Minibinder design against a Tenacibaculum CdiI immunity protein

The target is a CdiI immunity protein domain-containing protein from Tenacibaculum, possibly a single domain of it.

Target sequence: MNDLQSTHPLLFDFFAGYFPDADLDGLTDIQVTEQFITINSNELVQQTFESLTRIDDNAQVLENIVIEANRYFENTNEIQKWVLSLIEVFKKKLS

Starting binder sequence: MELTLEELVEKLFEIIEEIEEVAPEDPKTQRAVELGEELKEEPSYQILHPALAYVRGVLEFYGMEELEEERREIARELNRLVRQ

A model of the two together, with the target as the first chain:
Amino acid sequence: MNDLQSTHPLLFDFFAGYFPDADLDGLTDIQVTEQFITINSNELVQQTFESLTRIDDNAQVLENIVIEANRYFENTNEIQKWVLSLIEVFKKKLS
Amino acid sequence: MELTLEELVEKLFEIIEEIEEVAPEDPKTQRAVELGEELKEEPSYQILHPALAYVRGVLEFYGMEELEEERREIARELNRLVRQ
Repeated sequence: MNDLQSTHPLLFDFFAGYFPDADLDGLTDIQVTEQFITINSNELVQQTFESLTRIDDNAQVLENIVIEANRYFENTNEIQKWVLSLIEVFKKKLS
Repeated sequence: MELTLEELVEKLFEIIEEIEEVAPEDPKTQRAVELGEELKEEPSYQILHPALAYVRGVLEFYGMEELEEERREIARELNRLVRQ
């Protein structure tokens, strides 16, 4: 069982919980990430950030993330660039 | 007519009861029930977001389109509350 929920539950909660429904309001992915950081406890935000930074370039995890977030990218390099852009939002808020 | 966080939790729990009748053994249903019960004890934005995702997963898999439309209305109201 290699789905995102079982292997990376905090990433499932972040991506599946916040990204698809944000499309209902037209929020950008940066705005979604800022919202997550604002409304959740510092401990959950920190733990989610750490989980994000540990995926590195694991293609299977990156593809599972895209599935749960309901996003589309041409290849895993583009997925990784996207994830890095979200990590930068965390870094700015947490620093 | 603005709904409160508590009212959103109640609406979501009604959907959770419906999916529990249809798919009680589905792991996403079981997780949704756990989160729904926690939400009834203490409503929380932190828990409501993932609860909506687990419910969506069940509704989409079993093709429960009318309940999915109701779930989307809850998600819209939650997004509005978070923006305030």

All structures and binding outcomes here are computed predictions, not measurements.

The first design puts tyrosine in place of the binder's His49, which is predicted to be advantageous. Histidine, on helix 3, rests against target Gly17 and Tyr18 and hydrogen bonds to the latter. Tyrosine gives up that bond but keeps the packing and also reaches target Ile39, so broader nonpolar contact probably explains the gain. This design becomes the parent sequence, on which further mutations are made and judged.

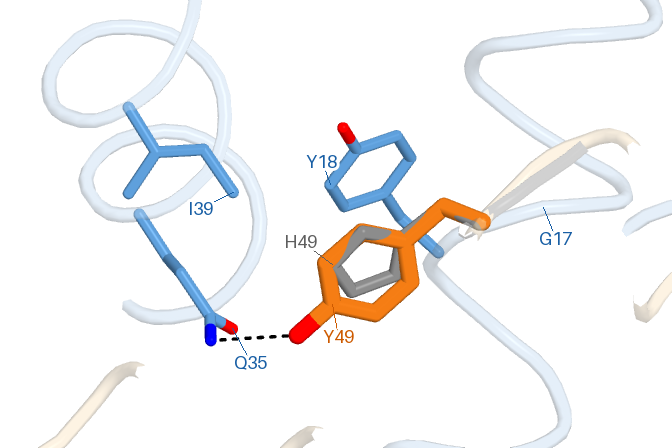
Tyrosine in place of His49 beside target Gly17, Tyr18, Gln35 and Ile39, with the old side chain gray, the new one orange and target residues blue. These views use one predicted model apiece and draw its polar contacts as dashes; some don't hold up in repeat predictions, and the text doesn't count them.

Tryptophan in place of binder Tyr49, together with phenylalanine in place of Tyr54, is predicted to be severely damaging. The tyrosines cover target Gly17, Tyr18 and Ile39, and Gln5 and Phe12, respectively, but the mutant cannot be placed reliably on the target. Excess bulk at 49 or the missing hydroxyl at 54 could be responsible. Both tyrosines stay.

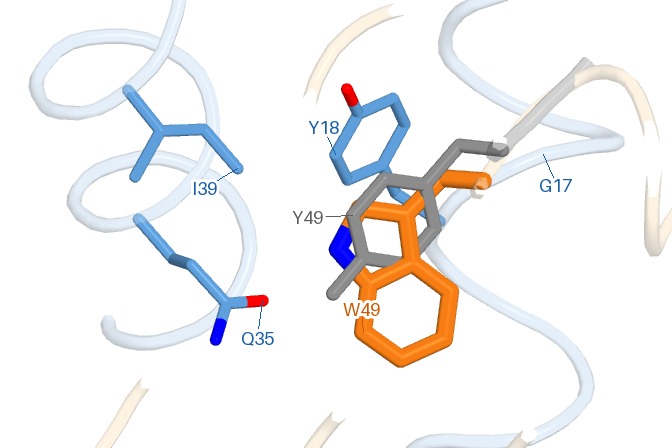
Tryptophan in place of Tyr49, with target Gly17, Tyr18, Gln35 and Ile39.

On binder helix 4, asparagine in place of Arg83 is predicted to be neutral. Arginine forms a salt bridge with target Asp25 and lies against Leu27, whereas asparagine hydrogen bonds to target Gln35. Binder Asn79 also loses its bond to the backbone of target Asp21. The new polar contact may offset the losses, and the parent sequence is unchanged.

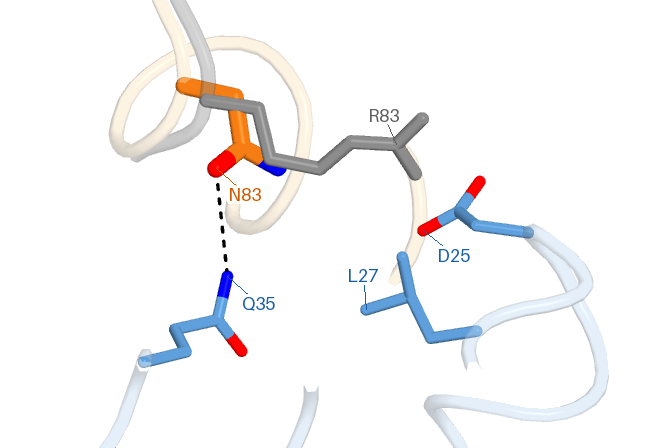
Asparagine in place of Arg83, with target Asp25, Leu27 and Gln35.

With glutamate in place of binder Gln46, the change is predicted to be beneficial. Both side chains sit against target Asn40 and Leu44 and hydrogen bond to the backbone of Ser41. The contacts do not explain the gain, although a carboxylate can be a stronger acceptor for a backbone NH. Glu46 joins Tyr49 in the parent sequence.

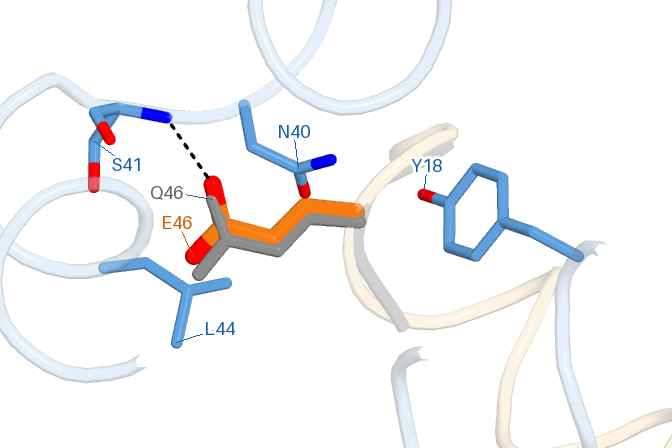
Glutamate in place of Gln46, with target Tyr18, Asn40, Ser41 and Leu44.

Glutamine in place of binder Arg56 is predicted to be strongly deleterious. From helix 3, arginine hydrogen bonds to the backbone of target Ala16, lies against Pro20 and pairs with Asp21. Glutamine holds no lasting contact, presumably because it is shorter and uncharged. Arg56 is retained.

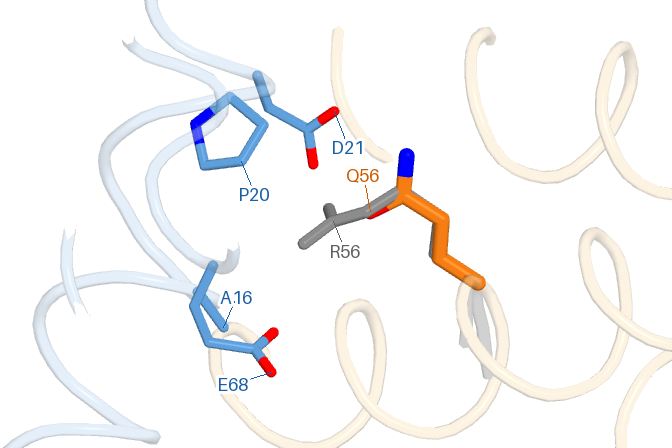
Glutamine in place of Arg56, with target Ala16, Pro20, Asp21 and Glu68.

A design with phenylalanine in place of binder Arg76 is predicted to be tolerated, with no clear gain. Arginine only grazes target Leu24 in the parent sequence, while the ring settles against it. Extra nonpolar contact here seems to count for little, and the mutation is not adopted.

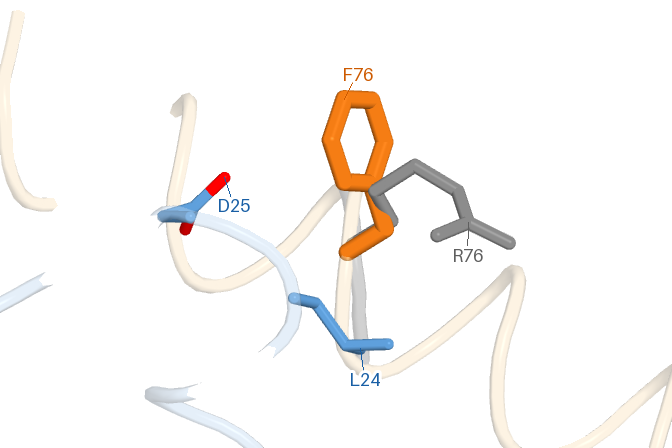
Phenylalanine in place of Arg76, with target Leu24 and Asp25.

Tryptophan in place of binder Tyr54 is predicted to be damaging. Either ring packs against target Gln5 and Phe12, but only tyrosine, as modelled in the current parent sequence, hydrogen bonds to Asp13. This suggests that the hydroxyl matters alongside the ring, and Tyr54 stays.

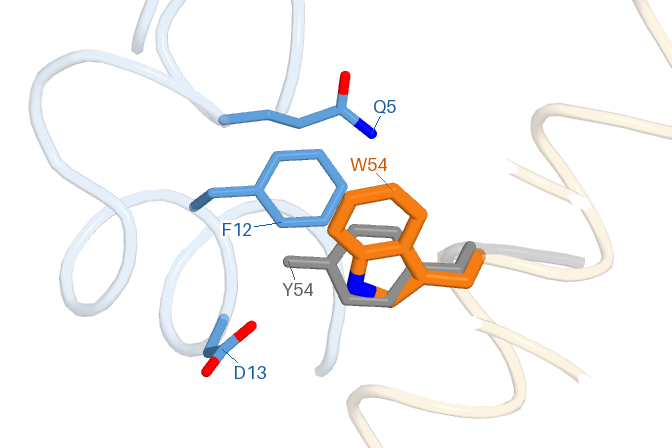
Tryptophan in place of Tyr54, with target Gln5, Phe12 and Asp13.

Combining glutamine in place of binder Arg31 with phenylalanine in place of Leu52 is predicted to be deleterious. Position 31, on helix 2, has no persistent target contact in either form, and position 52 merely brushes target Asp21. Elsewhere, binder Glu46 gains a hydrogen bond to target Ser41 and Arg83 packs less against Asp25. These small shifts leave the result unexplained, and neither mutation is kept.

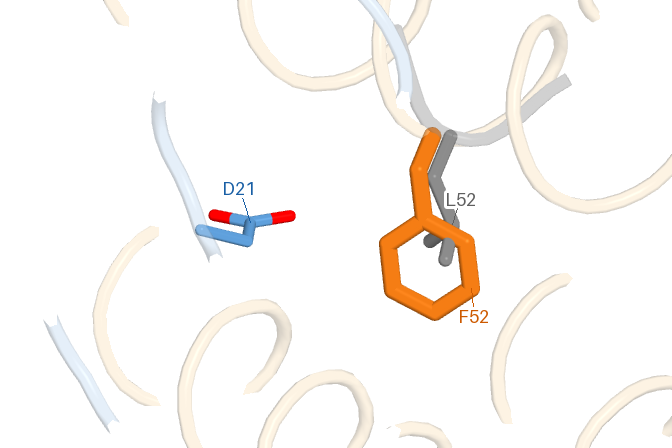
Phenylalanine in place of Leu52, with target Asp21.

Histidine in place of binder Arg71 is predicted to be highly damaging. The salt bridge to target Asp21 disappears, and the shorter, mostly uncharged histidine finds no stable partner. Binder Asn79 also loses its bond to the Asp21 backbone, and Arg83 its salt bridge to target Asp25. Arg71 may therefore anchor helix 4 along this acidic stretch, and it remains.

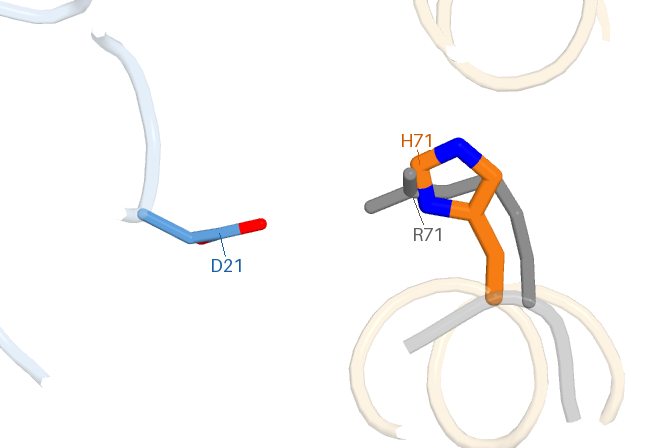
Histidine in place of Arg71, with target Asp21.

For isoleucine in place of binder Arg56, the effect is predicted to be severely deleterious. No dependable bound arrangement emerges to replace the arginine contacts with target Ala16, Pro20 and Asp21. Since both a polar and a nonpolar substitute fare poorly, the site probably needs arginine's reach, its charge or both. The parent sequence stands.

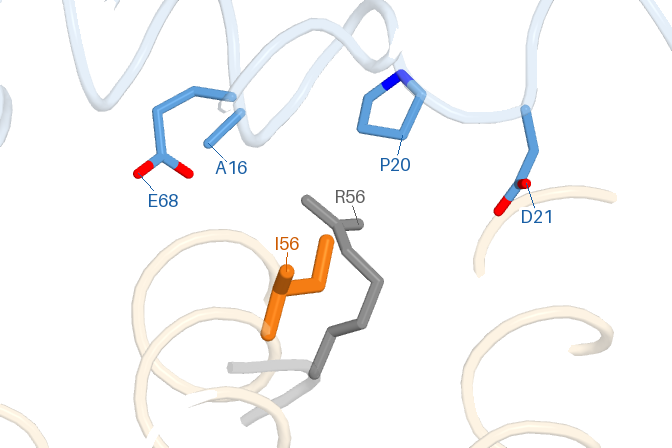
Isoleucine in place of Arg56, with target Ala16, Pro20, Asp21 and Glu68.

Serine in place of binder Ala53 is predicted to be strongly damaging. Alanine fits against target Phe12 and Ala16. Serine keeps the Ala16 contact and hydrogen bonds to its backbone, but loses Phe12, while binder Tyr54 gains a bond to target Gln5. The added hydrogen bonds do not compensate, perhaps because this close, nonpolar spot has little room for a hydroxyl. Serine is discarded.

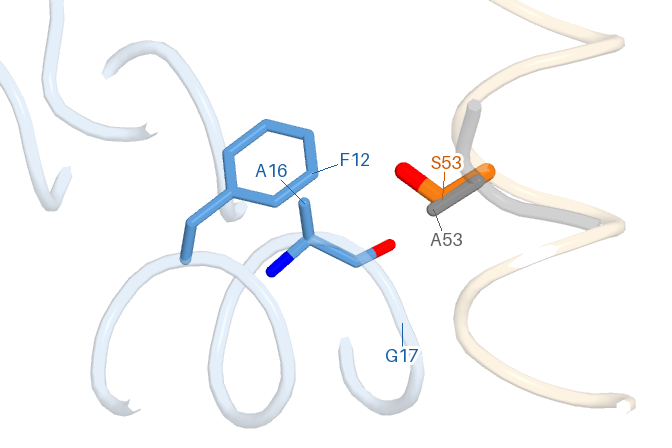
Serine in place of Ala53, with target Phe12, Ala16 and Gly17.

Tyrosine in place of binder Ala75, paired with histidine in place of Arg83, is predicted to be highly deleterious. Tyrosine keeps alanine's contact with target Asp21 and adds packing and a backbone hydrogen bond at Ala22. Histidine trades the salt bridge with target Asp25 for contact with Leu27. Binder Arg56 and Asn79 lose their bonds to Asp21, and Ala53 leaves target Phe12. The bulky ring may push the surfaces apart, though the mutations are not tested separately. Both are dropped.

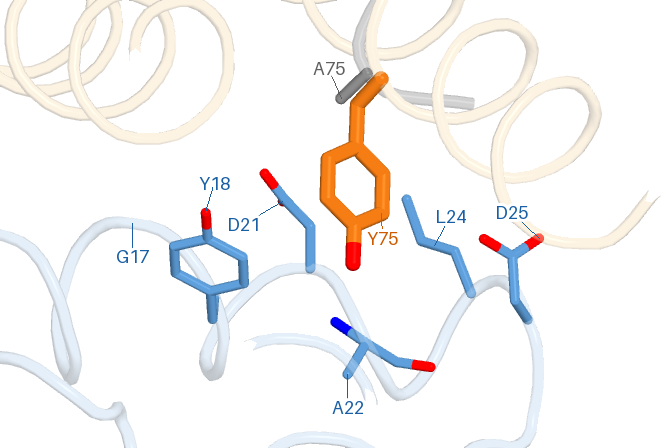
Tyrosine in place of Ala75, with target Gly17, Tyr18, Asp21, Ala22, Leu24 and Asp25.

Glycine in place of binder Ala53, along with serine in place of Asn79, is predicted to be strongly advantageous. Where alanine packs against target Phe12 and Ala16, glycine only skims those residues and Gly17. Serine keeps asparagine's hydrogen bond to target Asp25, but not its packing there or its bond to the Asp21 backbone.

The surrounding contacts rearrange. Binder Lys28 gains a salt bridge with target Glu68, and binder Arg72 gains one with Asp21. Binder Arg56 gives up its bonds to Ala16 and Asp21 and meets target Asn70, while Glu46 loses its bond to the Ser41 backbone. Smaller side chains may let the binder settle differently, but neither mutation can take the credit alone. Both enter the parent sequence.

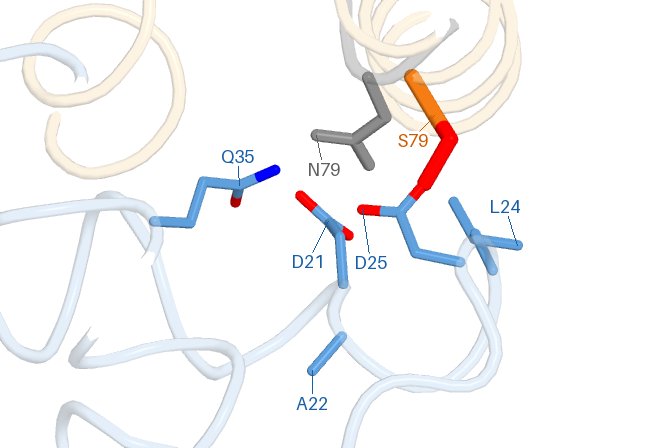
Serine in place of Asn79, with target Asp21, Ala22, Leu24, Asp25 and Gln35.

Tyrosine in place of binder Lys28, with asparagine in place of Ser79, is predicted to be damaging. On helix 2, tyrosine retains lysine's contact with target Phe12 and adds Met1 and Gln5, but forfeits the Glu68 salt bridge. Asparagine still hydrogen bonds to target Asp25 and packs against it again. Some contacts are gained elsewhere, but binder Tyr54 loses its bond to target Asp13, and Arg72 its salt bridge to Asp23. The lost polar pairs plausibly outweigh the extra packing, though either mutation could be the cause. Lys28 and Ser79 stay.

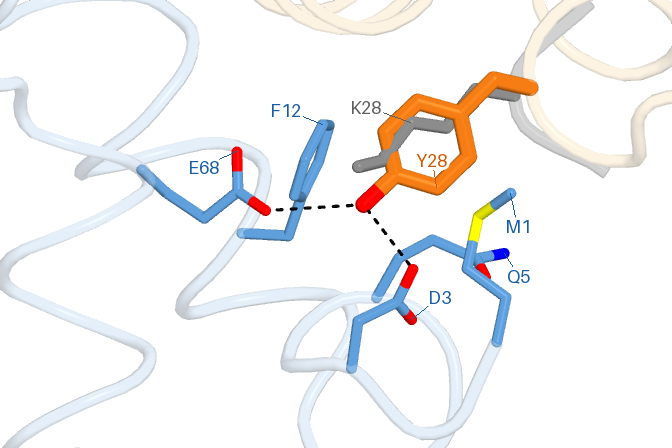
Tyrosine in place of Lys28, with target Met1, Asp3, Gln5, Phe12 and Glu68.

A design carrying tyrosine in place of binder Pro27 and glutamate in place of Tyr54 is predicted to be deleterious. Position 27 exchanges a backbone hydrogen bond to target Gln5 for a bond to Asp3. Glutamate still touches target Phe12 but loses Gln5 and the bond to Asp13, whose like charge may repel it. Binder Arg31 picks up target Asp3 and Gln5, while Lys28 loses Phe12 and Glu68. The individual effects cannot be separated, and neither mutation is carried forward.

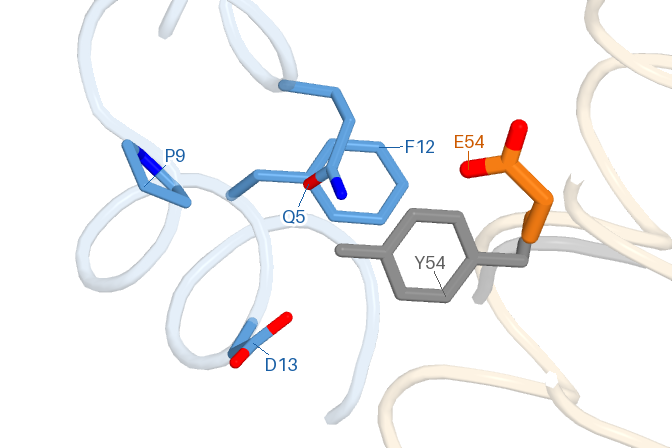
Glutamate in place of Tyr54, with target Gln5, Pro9, Phe12 and Asp13.

Tyrosine in place of binder Arg71 is predicted to be severely damaging. A hydrogen bond to target Asp21 replaces the salt bridge, while binder Arg72 loses its pairing with Asp21 and Asp23, and Arg56 leaves target Asn70. As with histidine, the losses spread beyond the mutated site, suggesting that a long, positive side chain here supports neighbouring contacts. Arg71 is kept.

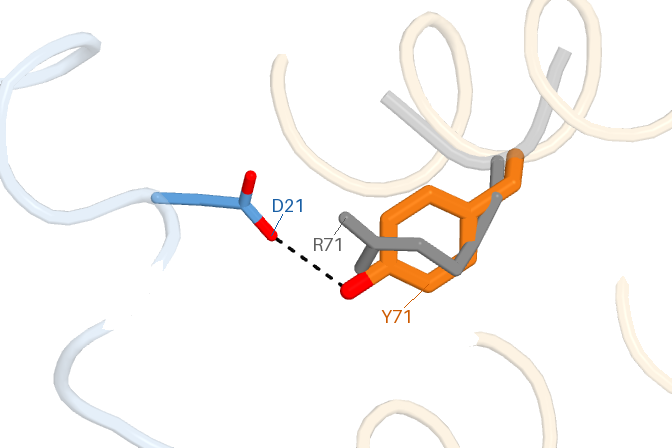
Tyrosine in place of Arg71, with target Asp21.

The best design overall carries Glu46, Tyr49, Gly53 and Ser79. It is predicted to bind far better than the starting design, and its interface is modelled with confidence.

Final binder sequence: MELTLEELVEKLFEIIEEIEEVAPEDPKTQRAVELGEELKEEPSYEILYPALGYVRGVLEFYGMEELEEERREIARELSRLVRQ

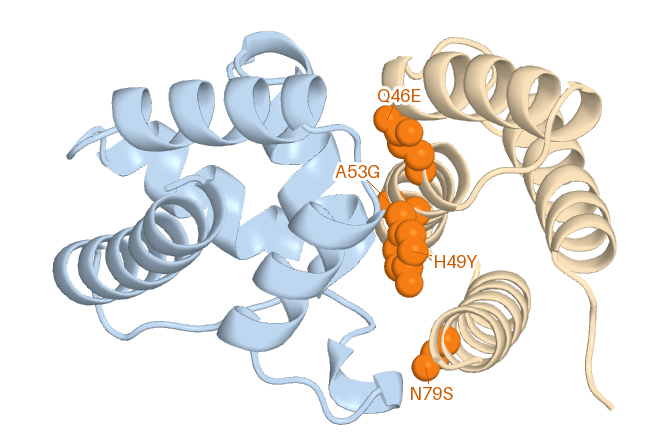
The final complex, with the target pale blue, the binder pale orange and side chains that differ from the start as orange spheres.

Against this target, the predictions favor positive charge facing the acidic stretch at Asp21 and Asp23, above all binder Arg71, accompanied by Arg72. Arginine is also preferred at 56, where it finally lies against target Pro20 and Asn70. On helix 3, they favor tyrosine at 49 against target Tyr18 and Ile39, tyrosine at 54 against Gln5, Phe12 and Asp13, and glutamate at 46 beside Asn40 and Leu44. Small residues at 53 and 79, glycine and serine, are favored as a pair, with binder Lys28 then reaching target Glu68. Positions 76 and 83 each tolerate the single substitution tried.

The predictions argue against replacing Arg56 or Arg71, and against serine at 53 or tryptophan at 54. Larger rings at binder positions 27, 28, 49, 52 and 75 also merit caution, though that evidence comes only from paired mutations.